The target is the probable GTP-binding protein EngB.

Target sequence: MTESPYDDETLEAGRLLFARAATFVMGAAKVEQLPDTSQPEVAFAGRSNVGKSSLINAVVGMKALARASNEPGRTREVNFFNVNGQLHLVDLPGYGWAKASKVTVKKFQNLGRDYLRGRPNLKRAYLLIDARHGLKEVDKEPMDALDVAAVSYQIVLTKADKIKPAELAKVIEATQAGVKKRPAAHPLVLATSSETGFGIAELRAEIMRVCEVTP

Starting minibinder sequence: VSREFEELLEEDAAWLRENGGPEKAEAFREFVRKLRASGVSDQEFRARARKAYIEFRRRVLERQ

Co-folded model of the target and the binder:
């Protein structure tokens, strides 16, 4: 299991940066509605119900800033949250719609693709994968889109507390192997649990590093 | 650009050296140097440098 290379000072700086209350900025349903590109941003993507909203809330230390949805296809916008006036966290629509109409699915996929193409200030996309399952076939298309758009991304395993440490280590290794040949994928996979806080400090530090901000 | 971004560029060059050889790493460093000298904004420099690394990495990976 790979640990972050960050020292305690860096982890504490990340904690301080995200201790300031994050605020909702807007939801964009169209690329014309996206906010300006003056601040760095990182994006979060993942299957519906992977725990994306819970992870975002854990990162910012708030209970309900980002809202979870139990219904596939419910999130229709790209949601922007501001942290300390210095960066945005961007909540992309979930993918893997088993019951959404073809029109709804295509619209959400187009918005995500257009977002990726138009954001020179996007520093990294965090692709969330449920640690209990690892990479699935449905995850291939989002990764292909990131690779084609030349957008740096890093896999973040969610719900790591739901499996034993030995199993988690195997899923991490398998996931790293699964992205080894992907040109835009960061080679190291992060593991997190929004329930226990595991890995959250390291994720904060990595966001701080790629966004080039300090508290 | 910040010290943090310079460290990211050094990580990029190190990966290219290890996986594509010193000539690939030098080609990337030369690209970055020319891009920095071209007068683009800091935001454009950062975006294009990261994209360039991904393209260099793609070429290395295609040969494996």
């Amino acid at each position: 299991m790979t640990e972050s290379p960050y020292d305690d000072e860096t982890l504490e700086a990340g904690r301080l940066l995200f201790a300031r209350a994050a605020t909702f900025v807007m939801g964009a349903a169209k690329v014309e509605q996206l906010p300006d590109t003056s601040q760095p941003e990182v994006a979060f993507a993942g299957r519906s119900n992977v725990g994306k909203s819970s992870l975002i809330n854990a990162v910012v230390g708030m209970k309900a800033l980002a809202r979870a949805s139990n219904e596939p296809g419910r999130t229709r916008e790209v949601n922007f949250f501001n942290v300390n006036g210095q960066l945005h966290l961007v909540d992309l629509p979930g993918y893997g719609w088993a019951k959404a109409s073809k029109v709804t699915v295509k619209k959400f996929q187009n918005l995500g693709r257009d977002y990726l193409r138009g954001r020179p200030n996007l520093k990294r996309a965090y692709l969330l994968i449920d640690a209990r399952h690892g990479l699935k076939e449905v995850d291939k298309e989002p990764m292909d889109a990131l690779d084609v758009a030349a957008v740096s991304y890093q896999i973040v395993l969610t719900k790591a507390d739901k499996i034993k440490p030995a199993e988690l280590a195997k899923v991490i290794e398998a996931t790293q192997a699964g992205v080894k040949k992907r040109p835009a994928a960061h080679p190291l996979v992060l593991a997190t649990s929004s329930e226990t806080g595991f890995g959250i400090a390291e994720l904060r530090a990595e966001i701080m590093r790629v966004c080039e901000v300090t508290p | 650009v910040s010290r943090e971004f310079e460290e990211l560029l050094e990580e990029d060059a190190a990966w290219l050296r290890e996986n594509g050889g010193p000539e690939k790493a030098e080609a990337f460093r030369e690209f970055v140097r020319k891009l920095r000298a071209s007068g683009v904004s800091d935001q454009e420099f950062r975006a294009r440098a990261r994209k360039a690394y991904i393209e260099f990495r793609r070429r290395v990976l295609e040969r494996q």

All structures and binding effects described here come from prediction, not measurement.

The E11K+R46D+R50K variant looks like a large step backward in predicted binding. In the starting binder, Glu11 forms a salt bridge with target Arg209 and Arg46 with target Glu212. Reversing both charges probably costs more than any relief from having Arg46 near target Lys123, and Lys50 preserves a positive charge that sits close to target Arg124. The variant has no reliable predicted complex.

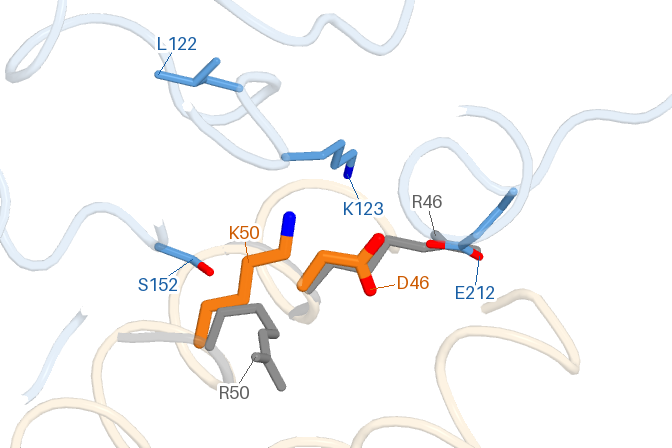
R46D and R50K are overlaid on the earlier pose near target Lys123 and Glu212, with old side chains gray, new ones orange and target residues blue. These views use one predicted model apiece and draw its polar contacts as dashes; a bond that most other predictions lack is treated as absent in the text.

Predicted binding by A47I+I54V+L61D trails far behind that of the running best, still the starting design. There, on helix 3, Ala47 touches target Pro120, Ile54 nestles against Ala150, Val151, Ser152, Pro183 and Ala184, and Leu61 lies on Lys181 and Pro183. The new contacts are uncertain, but shortening one hydrophobic side chain and charging another could loosen this packing.

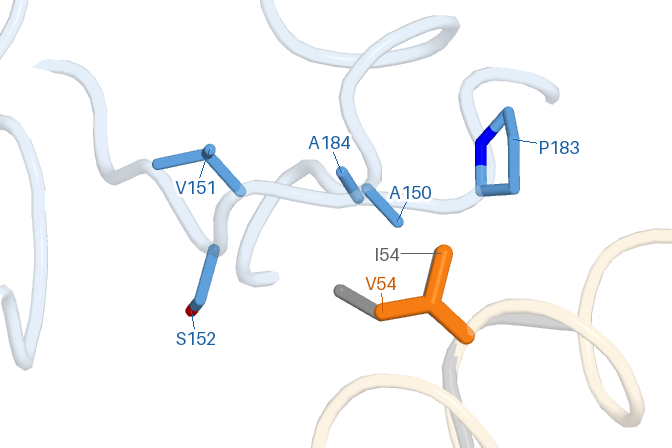
I54V is overlaid on the earlier pose beside target Ala150, Pro183 and Ala184.

Computed affinity after F5L+R57K+R58K stands far below that of the running best. Binder Phe5 normally rests on target Glu212, while Arg57 hydrogen-bonds to the target backbone at Pro183 and Ala185, and Arg58 at Asp147. Lysine keeps arginine's charge but not its reach or hydrogen-bonding geometry. With no dependable structure, however, no single substitution can be blamed.

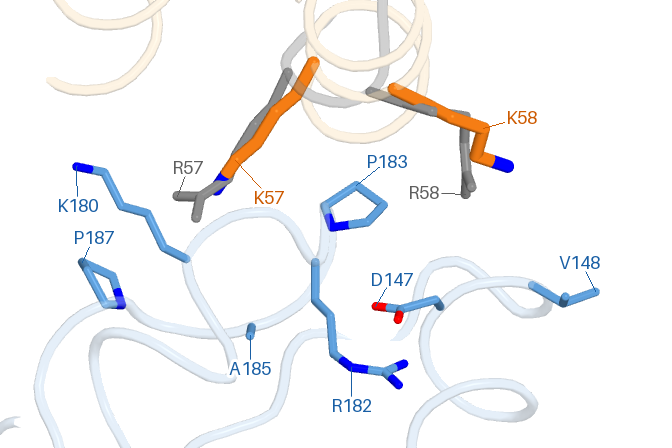
R57K and R58K appear with target Asp147, Pro183 and Ala185.

Introduced into the binder, S41D+Q43N+A47F severely compromises predicted affinity. Ser41 has no steady target partner, whereas Gln43 hydrogen-bonds to the backbone of target Thr37 and joins Ala47 against Pro120. Asparagine may fall short and phenylalanine may crowd the proline, though the variant cannot be placed reliably enough to tell.

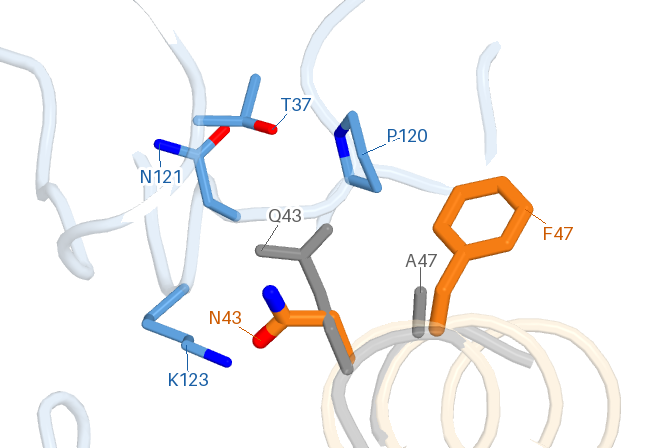
Q43N and A47F are overlaid on the earlier pose near target Thr37 and Pro120.

For E4H+L8K+A47K, the modelled effect is strongly unfavorable for binding. Binder Glu4 only grazes the target, but Leu8 leans on its Arg209 and Ala47 on its Pro120. No convincing arrangement emerges for the variant, plausibly because both nonpolar contacts become positively charged, one beside an arginine.

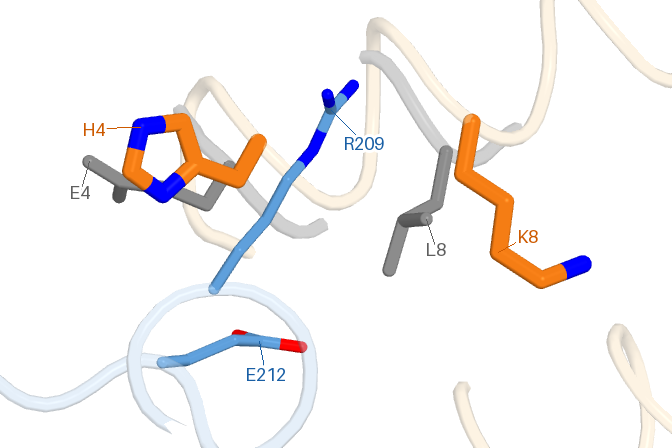
E4H and L8K appear with target Arg209 and Glu212.

With E4D+Q43E+I54Y, predicted affinity goes sharply down, and the binding geometry is unresolved. Glutamate lacks the amide hydrogens that Gln43 can offer to the backbone of target Thr37. Tyrosine also needs more room than Ile54 between target Ala150 and Pro183, so either change could contribute.

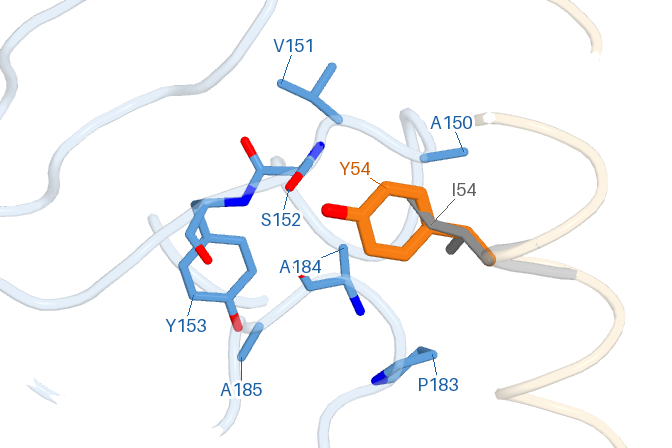
I54Y is overlaid on the earlier pose among target Ala150, Ser152 and Pro183.

The E55R+R57E+Q64N variant looks like a major setback for predicted binding. Binder Glu55 and Gln64 merely brush target Ala150 and Lys181, respectively. Although the new contacts are unknown, position 57 is the natural suspect, since glutamate cannot replace arginine as a hydrogen-bond donor to the target backbone.

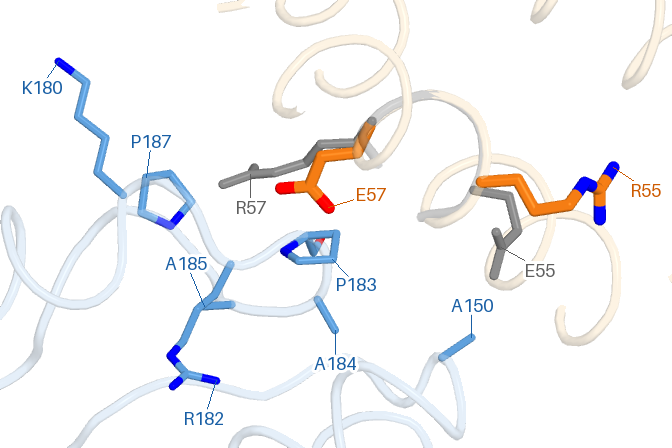
R57E and E55R are overlaid on the earlier pose near target Ala150, Pro183 and Ala185.

Predicted binding by E4F+L8M+A47V far surpasses that of the running best. Where Glu4 hardly reaches the target, Phe4 lies against Met208, Arg209 and Glu212. Met8 settles on target Val210, whereas Leu8 meets Arg209, and Val47 keeps the Pro120 contact. Elsewhere, binder Ser2 gains a backbone hydrogen bond to Glu212 and Arg50 is no longer close to target Arg124, while Gln43 loses its Thr37 bond and Ile54 its Ser152 contact.

Broader nonpolar packing is a reasonable explanation, since even charged target residues have carbon stems that a ring can cover. The three substitutions share the credit, and all carry forward into the new running best.

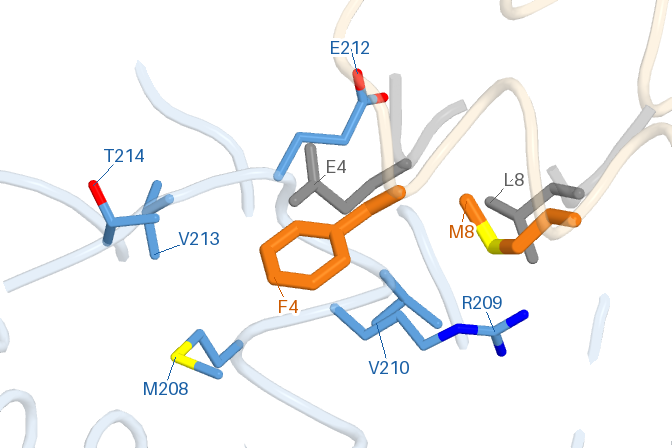
E4F and L8M appear with target Met208, Arg209, Val210 and Glu212.

Expected affinity after F5Q+V47L+R50E stands far below that of this running best, with no trustworthy complex. The variant removes the Phe5 ring from target Glu212, enlarges Val47 beside Pro120, and reverses the charge of Arg50, which only skims Ser152. Lost packing or crowding may be responsible.

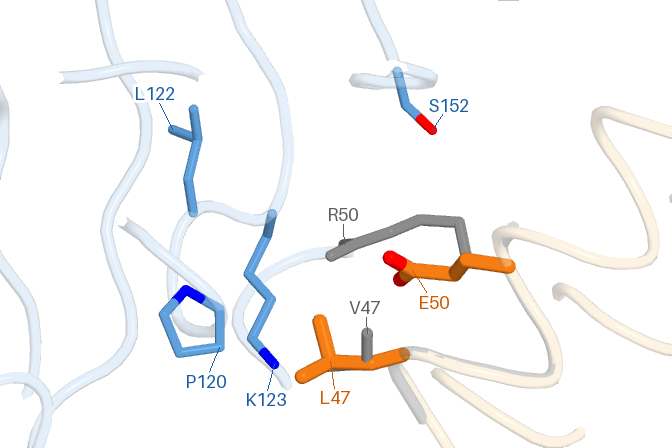
R50E and V47L are overlaid on the earlier pose near target Pro120, Lys123 and Ser152.

Introducing F4I+R46D+R58E leaves predicted affinity badly compromised. Isoleucine replaces the broad Phe4 ring, and acids replace the arginines that engage target Glu212 and the backbone of Asp147. The variant's placement is uncertain, but repulsion from those two acidic target residues is plausible.

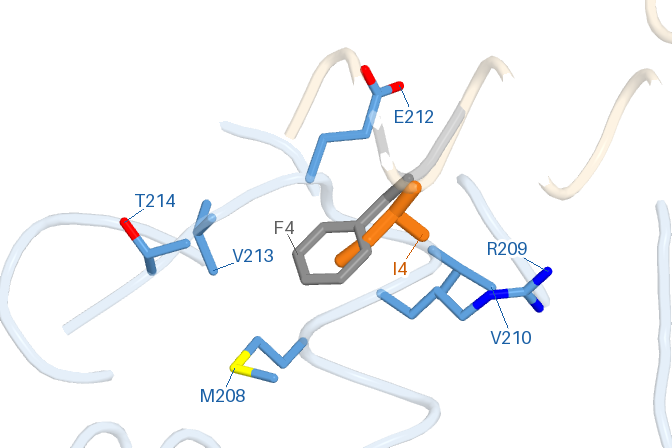
F4I is overlaid on the earlier pose beside target Met208, Arg209 and Glu212.

For S2Y+E23D+R57K, the computed effect is favorable for binding. Tyr2 gives up the hydrogen bonds and packing of Ser2 with target Glu212, and position 23 has no steady target contact before or after. Lys57 still rests on Pro183 and bonds to the Ala185 backbone, but lacks the bond that Arg57 makes to the Arg182 backbone in the running best.

These local changes do not explain the gain. It may arise elsewhere: binder Val1 now touches Glu212, Glu7 forms a salt bridge with Arg209, and Arg46 is clear of Lys123. All three substitutions carry forward. Lysine is evidently tolerated at 57 here, which points suspicion for the earlier loss toward F5L or R58K.

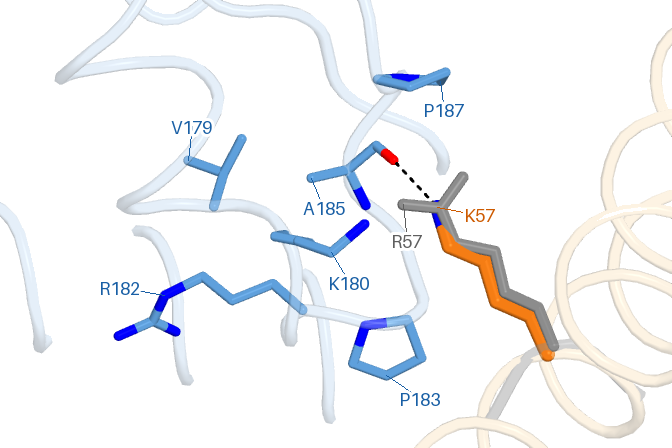
R57K appears with target Arg182, Pro183 and Ala185.

With F4N+F5V+Q43N, predicted affinity drops steeply, and no credible pose is found. In the running best, Phe4 covers target Met208, Arg209, Glu212 and Thr214, and Phe5 also meets Glu212. Gln43 is now marginal, so losing both rings seems the likelier cause.

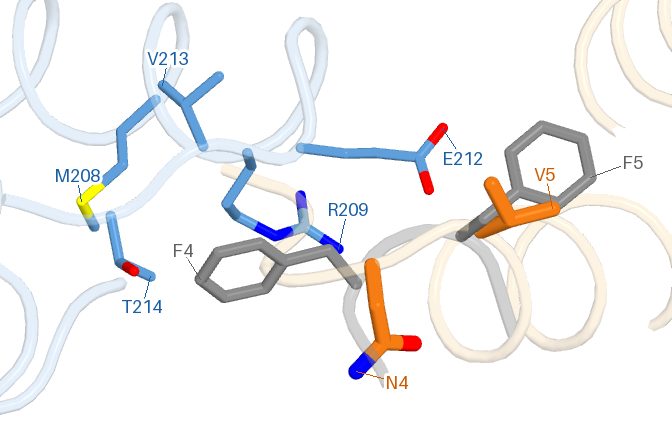
F4N and F5V are overlaid on the earlier pose near target Met208, Glu212 and Thr214.

The F5S+I54Y+R59L variant looks like a long step backward in modelled binding. Arg59 has no steady target contact to lose. Stripping the Phe5 ring from target Glu212, or adding bulk where Ile54 meets Ala150, Pro183 and Ala184, probably matters more, though the resulting interface cannot be defined.

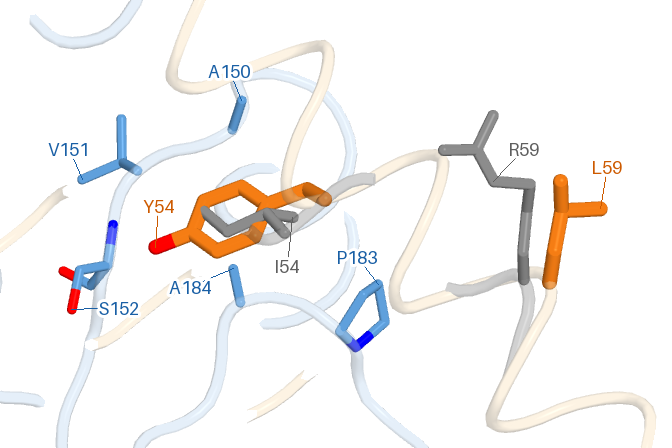
I54Y and R59L appear with target Ala150, Pro183 and Ala184.

Predicted binding by Q43E+R50K+I54Y trails that of the running best. Glu43 loses the faint contacts of Gln43, and position 50 brushes target Lys123 instead of Ser152. Tyr54 keeps the packing partners of Ile54 and hydrogen-bonds to the backbone of target Asp147, while binder Trp15 gains contact with Pro187. However, binder Arg58 loses its own bond to Asp147, Lys51 loses its bond to the Ala149 backbone, and Val47 leaves Pro120. Tyrosine can therefore fit, but perhaps at its neighbors' expense.

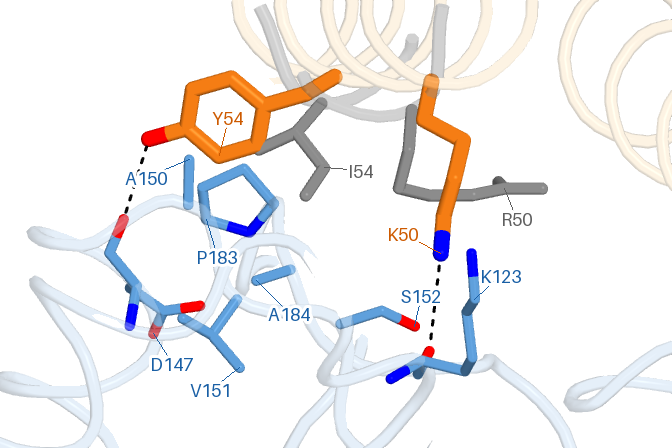
I54Y and R50K appear with target Lys123, Asp147, Ala150 and Pro183.

Computed affinity after V1N+Q43V+R46N stands far below that of the running best. Asn1 loses the contact of Val1 with target Glu212, and Asn46 trades the salt bridge there for glancing contacts. Val43 gains packing against target Pro40 and Asn121 and a backbone hydrogen bond to Lys123, and binder Phe5 and Val47 also add contacts. Meanwhile, Phe4 slips off Glu212 and Thr214, and Lys57 loses its Ala185 bond. The new contacts apparently cannot compensate for those lost.

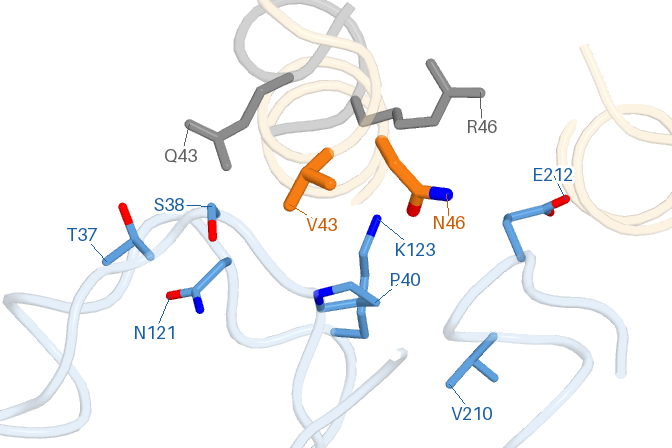
Q43V and R46N appear with target Pro40, Asn121, Lys123 and Glu212.

Introduced into the binder, R46N+K57M+L61Y greatly weakens predicted affinity and yields no reliable structure. Asparagine cannot keep the salt bridge to target Glu212, methionine cannot donate lysine's hydrogen bond to Ala185, and tyrosine adds bulk where Leu61 meets Lys181 and Pro183. Losing polar anchors at both ends of helix 3 may explain the result.

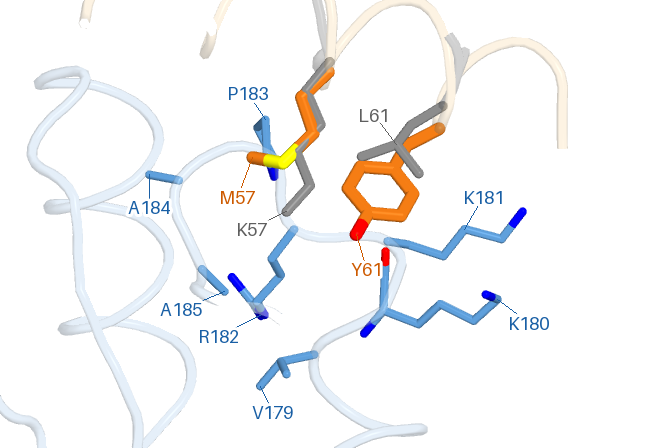
L61Y and K57M are overlaid on the earlier pose near target Lys181, Pro183 and Ala185.

The best design overall carries S2Y+E4F+L8M+E23D+A47V+R57K. It is predicted to bind far better than the start, with a confidently modelled interface.

Final sequence: VYRFFEEMLEEDAAWLRENGGPDKAEAFREFVRKLRASGVSDQEFRVRARKAYIEFKRRVLERQ

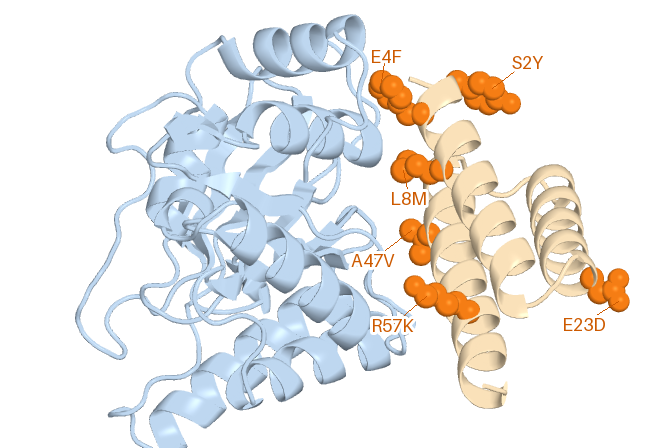
The final complex shows the target in pale blue and the binder in pale orange, with side chains that differ from the start as orange spheres.

The predictions favor a binder that holds EngB with two helices, although every variant combines substitutions, so preferences at single positions remain inferences. On helix 1, they favor aromatic Phe4 and Phe5 and flexible, nonpolar Met8 against the target stretch from Met208 to Thr214, with acidic Glu7 and Glu11 pairing with target Arg209.

On helix 3, they favor positive Arg46 opposite target Glu212, compact Val47 on Pro120, and aliphatic Ile54 and Leu61 around Pro183. Long hydrogen-bond donors complete the interface: binder Lys51, Lys57 and Arg58 reach the target backbone at Ala149, Ala185 and Asp147, respectively.

The predictions argue against removing the helix 1 rings, reversing the charges at binder positions 11, 46, 57 or 58, neutralizing Arg46, going larger than valine at 47, or placing tyrosine at 54. They also caution against buying a new contact at the cost of established packing and polar anchors.